The target is a DUF4232 domain-containing protein from Mycobacterium.

Target sequence: MSNFSRAATLAVAAIVVGCGHDNVSSPPSTATSPVGAELKAAQSSYPAGTPPKISMVLRNNGSGACALPSVADGSVEVVSVTRDGTAVVGRPGRESLFNGMAAVVARGLRSVAPGDSVSVPLDVGVSRDGSAVVRTSQQTAVDGGRITSWVLDQPGKYRITARLVAVTGVHRTDLPQQCPYSGNAASAEFQVTK

Starting binder: GDGLTAEERAELDREFPDEKAFYEKHFPGLTPSQIARILAYFFKMLPALASTDFARRRRARESYLAEVRRLMGDEAFERYITTL

The two are predicted to dock like this:
Amino acid sequence: MSNFSRAATLAVAAIVVGCGHDNVSSPPSTATSPVGAELKAAQSSYPAGTPPKISMVLRNNGSGACALPSVADGSVEVVSVTRDGTAVVGRPGRESLFNGMAAVVARGLRSVAPGDSVSVPLDVGVSRDGSAVVRTSQQTAVDGGRITSWVLDQPGKYRITARLVAVTGVHRTDLPQQCPYSGNAASAEFQVTK
Amino acid sequence: GDGLTAEERAELDREFPDEKAFYEKHFPGLTPSQIARILAYFFKMLPALASTDFARRRRARESYLAEVRRLMGDEAFERYITTL
């Protein structure tokens, strides 16, 4: 069957037009987010009961230095976990009074030069029954929050999705402004073995 | 006293107004001196609380919560860390 190449997508930024208006060579469709986000597991496979080492790598894709978080609490939130394509149900803890998260986020802010990155480790551990667990802390109200846990108790191929949470109302006068960002989600996959 | 100068208290109030307001709102039985001591300890622990090393953060959280418990008492502390 035909092996025709894909035609170039019409570009917003004007670039060389092909003959007769047939093609407009798109600039690369890489309207890059001001913050690049990538989620990485340190290993492709973990034995059951071993907490995976997972980090969100945040890159400043802008032209000037801006601030990014280095601590997940209040800044990077696990959104979902699947095993072999099926949702692992998150287990929310009790809502509780929650104080100091804004100060923790502020303390963890780093100035990041253009092209540089910061690595934000996720909260991982071992549950009371010995299973690996991934946790996320969420502020659910001005003075309340909860921790949600996903227990990785079955072998299989896991996919974890996390996002950068907009860190509004948090500032440091000794740092540049926070990097402009929104909706930065990323996923990582790894195997859990028996 | 609480071991803090007036300047030190003023600095904590400037650095942690929301945290102070939280204690005033939810724990009206705490004195200003007790709140200042909690905030001073929080400030001391903050580098560890914001560490990228999870084990260090967990230990710092445990230490901070133990100090809060010591300062406010067991009954109030259950409200602090718990529960719908």

All structures and outcomes here come from computational predictions, not from measurements.

Q: Rate Y80->S for predicted binding against the reference, meaning the best design so far: helps, hurts, or neutral?

A: It hurts badly. Y80, in the binder's helix 5, only grazes target L97 and N99, yet serine leaves the model without a reliable pose. So light a contact hardly explains the loss, and the ring may also support the binder's own structure.

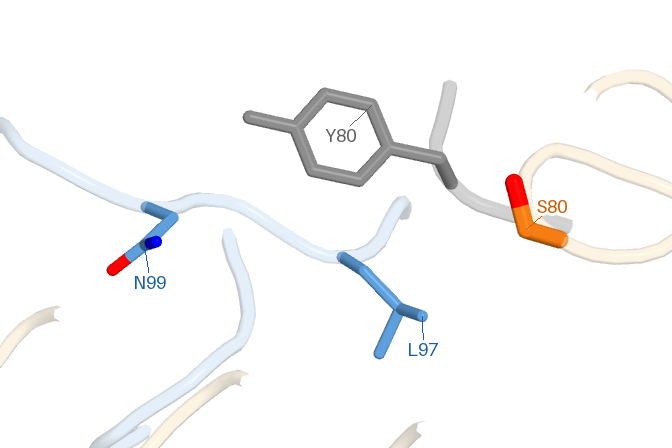
Y80->S overlaid on the reference pose near target L97 and N99, with the old side chain gray, the new one orange and target residues blue. The close-ups each come from a single predicted structure, whose polar contacts are dashed; the discussion ignores those that don't recur across predictions.

Q: For predicted binding, is the variant with F16->Y, E19->M, L46->F and P47->F an upgrade or a downgrade?

A: A large downgrade. In the reference, loop residue F16 rests on target A103, and E19 in helix 2 on target N99 and G100. In helix 3, L46 lies against target A103, V104 and R107, and P47 against R107. The variant has no dependable pose. Extra bulk may crowd this target helix, but no single change can be blamed.

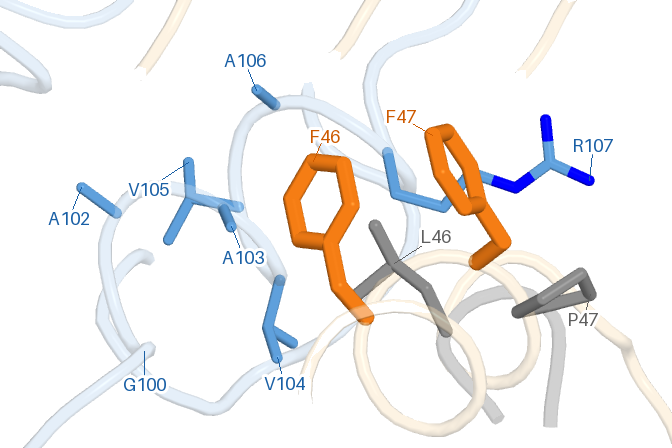
L46->F and P47->F overlaid on the reference pose near target A103, V104 and R107.

Q: Should T52->D be considered a downgrade from the reference?

A: No, it is predicted to be a lateral move. Loop residue T52 sits against target S70 and P121, which aspartate only brushes. Binder R58 gains a salt bridge to target D123, perhaps offsetting the looser fit. T52 stays.

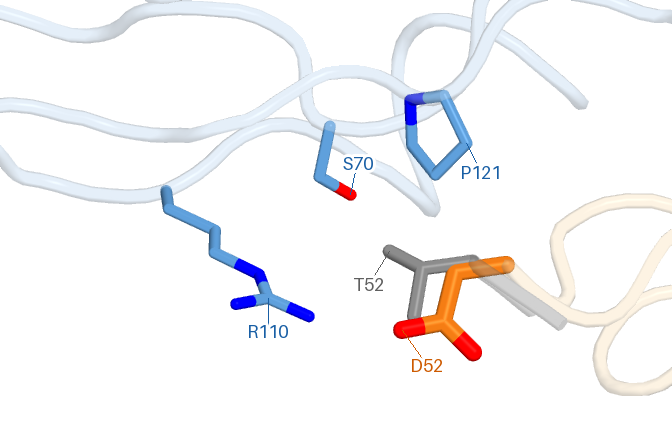
T52->D beside target S70, R110 and P121.

Q: How is F42->L expected to fare against the target?

A: Better. F42 in helix 3 presses on target G100 and A103, whereas leucine just skims N99 and G100. The pose shifts: binder L49 meets target F98, F54 meets target R135, and R57 packs against target D73, while binder K25 and H26 lose their bonds to target D143. The smaller side chain seems to let the binder settle differently. This variant becomes the reference.

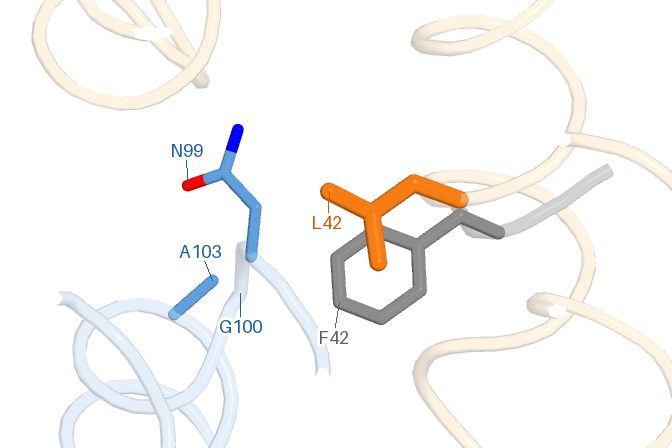
F42->L beside target N99, G100 and A103.

Q: Rate Y80->T in the model: helps, hurts, or neutral?

A: It hurts a great deal. In this reference, Y80 lies against target N99 and hydrogen-bonds to its backbone. With threonine the binder adopts a different pose, where the backbone at position 80 bonds to target R107. As with serine, a short hydroxyl-bearing side chain apparently cannot replace tyrosine's reach and bulk.

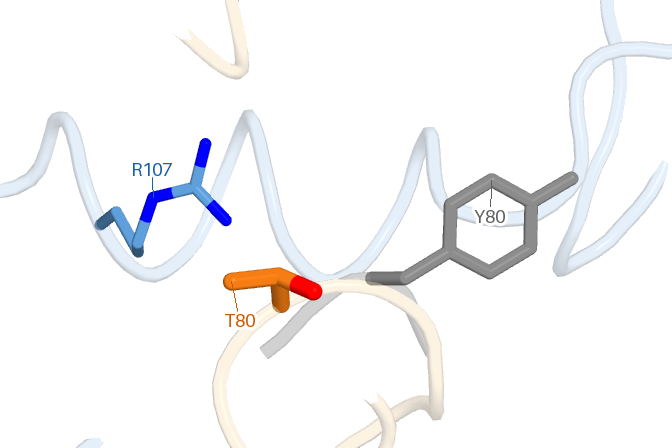
Y80->T near target R107, with the old binder overlaid on the new pose.

Q: Taken together, are S33->A, L46->A, L49->S and Y64->F a predicted upgrade or downgrade?

A: A steep downgrade. S33 in helix 3 has no lasting target contact, but in the same helix L46 covers target A103, V104 and R107, and L49 touches target F98 and V104. Y64 in helix 4 leans on F98 and hydrogen-bonds to the target's N99 backbone. No trustworthy pose emerges for the variant. Shrinking the leucines plausibly strips away nonpolar packing, though this step cannot separate the changes.

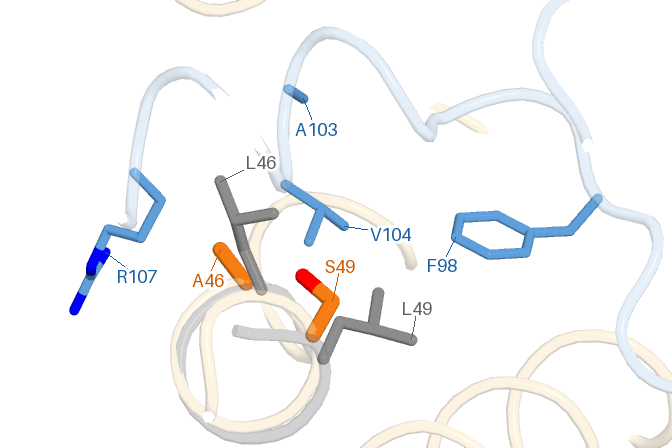
L49->S and L46->A overlaid on the reference pose near target F98, A103, V104 and R107.

Q: Would R57->K count as a downgrade from the reference?

A: No, it is a predicted upgrade. R57 in helix 4 forms salt bridges with target D73 and D123 and packs against V71 and D73. Lysine keeps the bridges and trades V71 for packing on D123. Binder F54 gains target V124 and G125, and binder A50 gains target V104, although binder E19, Y23 and Y64 give up contacts with target N99. The slimmer cation may fit this acidic patch more closely. K57 joins the reference.

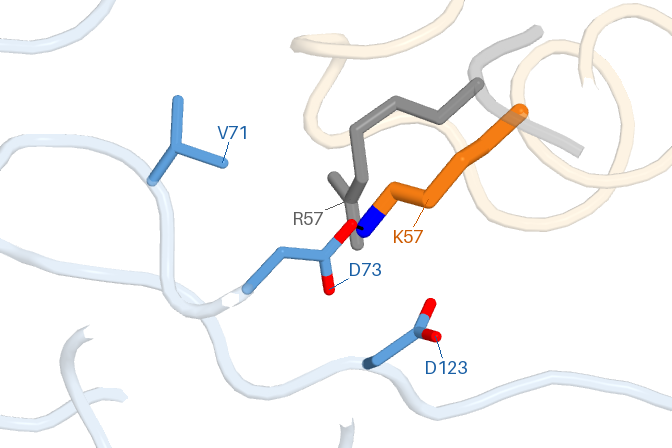
R57->K beside target V71, D73 and D123.

Q: How does the variant with L42->F, K57->R, R58->E and V68->L fare in the prediction?

A: Worse. F42 returns to target G100 and A103, the pose shifts, and R57 sits loosely by target V71 and D123 without lysine's salt bridges. In helix 4, R58->E swaps a like-charge encounter with target R128 for one with target D123, while position 68 makes no stable contact either way. Undoing the earlier gains is a likely cause, but the changes are not tested separately.

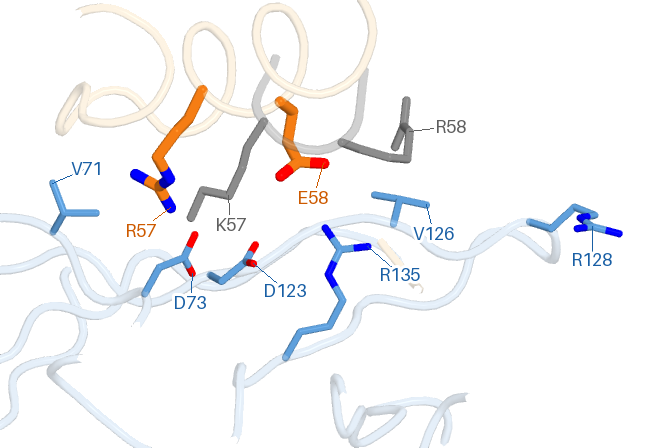
K57->R and R58->E near target D73, D123, R128 and R135.

Q: Rate F43->K, L49->K, Y64->S and L84->F together for modelled binding: helps, hurts, or neutral?

A: The set helps. Position 43 in helix 3 has no consistent target contact before or after. L49 rested on target F98, whereas K49 hydrogen-bonds to target N99, including its backbone, and lies along V104. Lysine suits such a mixed surface, with a nonpolar stem and a polar tip. Y64 also rested on F98, while S64 only grazes N99.

At the binder's C-terminus, F84 keeps the backbone hydrogen bond to target T140 and moves its packing from F98, N99 and G144 to A141. Binder D18 and E19 now reach target V142, and D18 bonds to target H171. The credit belongs to the group, and all four changes enter the reference.

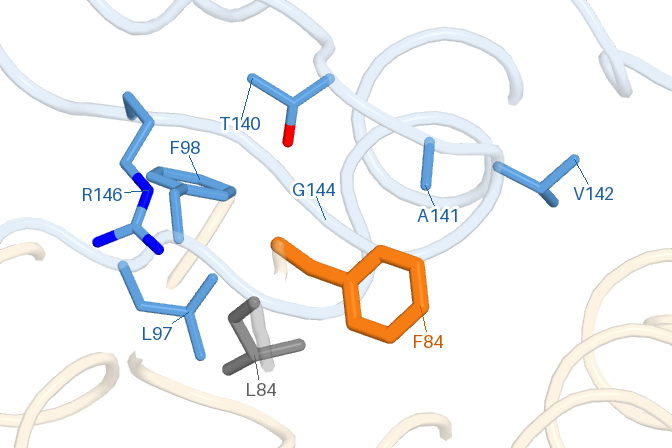
L84->F near target F98, T140, A141 and G144.

Q: For predicted binding, is L42->R an upgrade or a downgrade?

A: A major downgrade. L42 now rests on target G100, while arginine makes a salt bridge with target D143. Helix 2 loses contacts along the way: D18 with target H171, E19 with target V142, and F22 with target A141. The long, charged side chain may disturb how that helix sits, at a cost the bridge cannot repay.

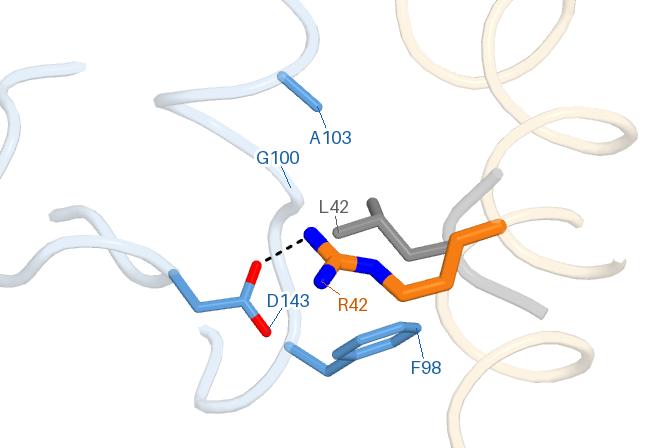
L42->R near target G100, A103 and D143.

Q: Should we regard F22->I as a downgrade from the reference?

A: Yes, the prediction is far worse. F22 in helix 2 lies against target A141 and D143, and isoleucine touches L97, V142 and D143. Binder R61 gains salt bridges to target D73 and D123, but binder K49 loses its side-chain bond to target N99 and its packing on V104. Binder E19 also leaves V142. A flat ring may position the binder better than a branched side chain does.

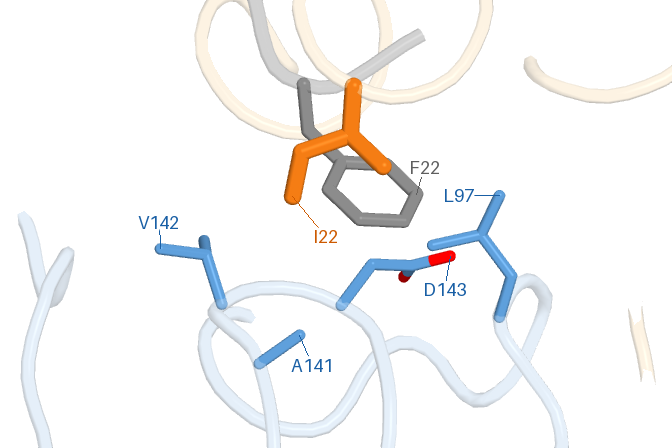
F22->I beside target L97, A141, V142 and D143.

Q: How is K57->A predicted to fare compared with the reference?

A: Much worse. Alanine has neither the length nor the charge to pair with target D73 and D123 as lysine does, and the model finds no convincing pose. Since arginine also formed these bridges earlier, positive charge here looks like an anchor for the interface.

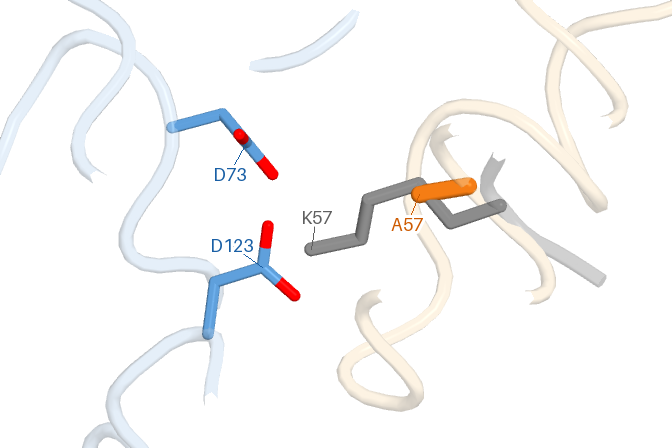
K57->A overlaid on the reference pose near target D73 and D123.

Q: Rate A50->R in the prediction: helps, hurts, or neutral?

A: It hurts severely. A50 in helix 3 tucks against target R107, and with arginine there is no reliable pose. Crowding and repulsion between the positive charges are both plausible reasons.

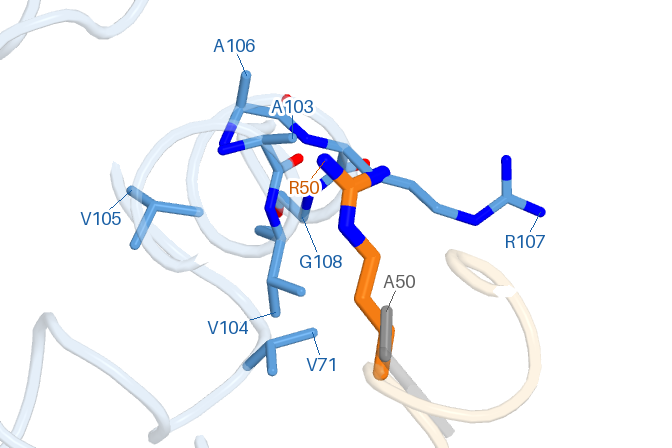
A50->R overlaid on the reference pose near target A103, V104 and R107.

Q: Is E62->R an upgrade or a downgrade for computed binding?

A: Neither; it is a sideways move. E62 in helix 4 forms a salt bridge with target R128, whereas arginine only brushes target E95. Binder R58 trades its positive neighbor, target R128, for another, R135. The lost bridge appears dispensable, but the reference keeps E62.

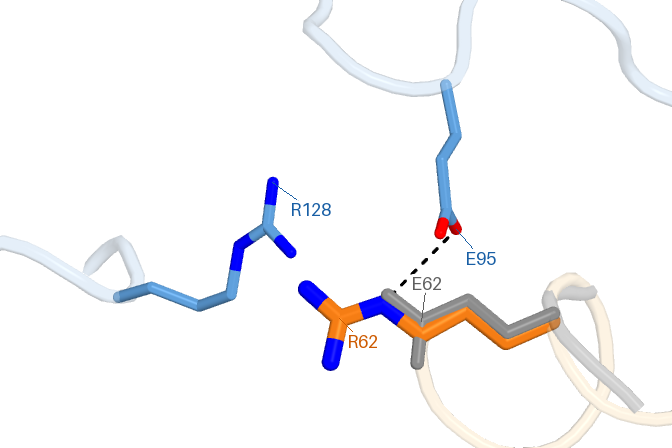
E62->R near target E95 and R128.

Q: Does L65->F amount to a downgrade from the reference?

A: No, the model puts them about level. L65 in helix 4 touches target L97 and N99, and phenylalanine keeps only L97. Binder R61 gains a salt bridge to target D123 and Y80 a hydrogen bond to the target's D143 backbone, while K49 leaves target V104. Either nonpolar side chain seems to serve, and L65 stays.

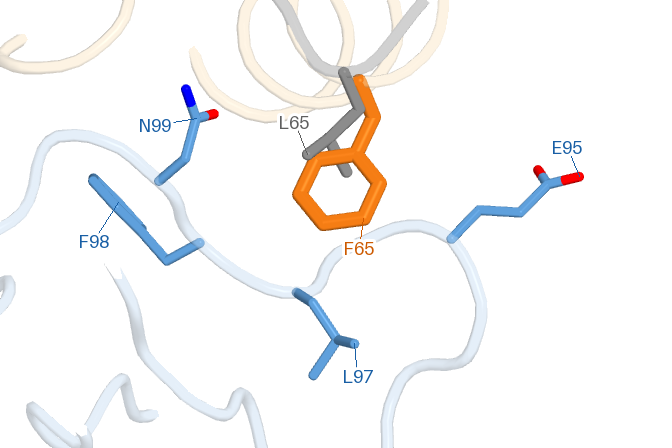
L65->F beside target L97, F98 and N99.

Q: How does F84->H fare against the target in the model?

A: About equally. The terminal F84 rests on target A141 and bonds through its backbone to target T140, while histidine just skims target R146. Binder F22 and F27 gain packing on target L97, possibly compensating for this and for lost packing at binder K49, A50 and K57. F84 is retained.

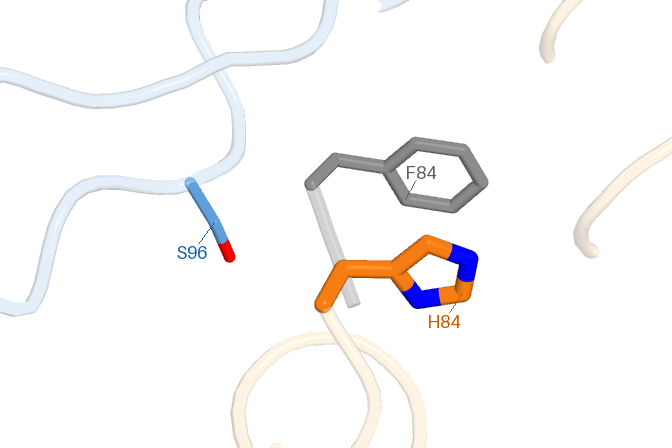
F84->H near target S96, with the old binder overlaid on the new pose.

The best design overall carries F42->L, F43->K, L49->K, R57->K, Y64->S and L84->F. It is predicted to bind far better than the starting design, with a confidently modelled interface.

Final binder: GDGLTAEERAELDREFPDEKAFYEKHFPGLTPSQIARILAYLKKMLPAKASTDFARKRRARESSLAEVRRLMGDEAFERYITTF

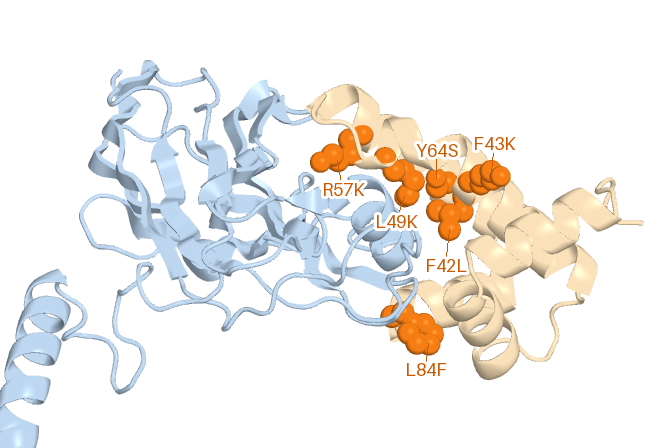
The whole final complex, with the target pale blue, the binder pale orange and side chains that differ from the start as orange spheres.

The predictions favor a positive side chain at binder position 57, preferably lysine, facing target D73 and D123, with F54 spread over target D123 to V126, V133 and R135. Along the target helix from A103 to R107, they favor compact nonpolar residues: L46, P47 and A50. Nearby, leucine at 42 does better against target G100 than phenylalanine or arginine. K49 offers hydrogen bonds to target N99, though its benefit is seen only as part of a group.

Around target L97 and A141 to D143, the model prefers aromatic rings at binder positions 22 and 80. Binder positions 52, 62, 65 and 84 tolerate the alternatives tried. The changes to avoid are arginine at 42 or 50, alanine at 57, isoleucine at 22, and small polar residues at 80. A new salt bridge is no guarantee of better predicted binding when contacts elsewhere are lost.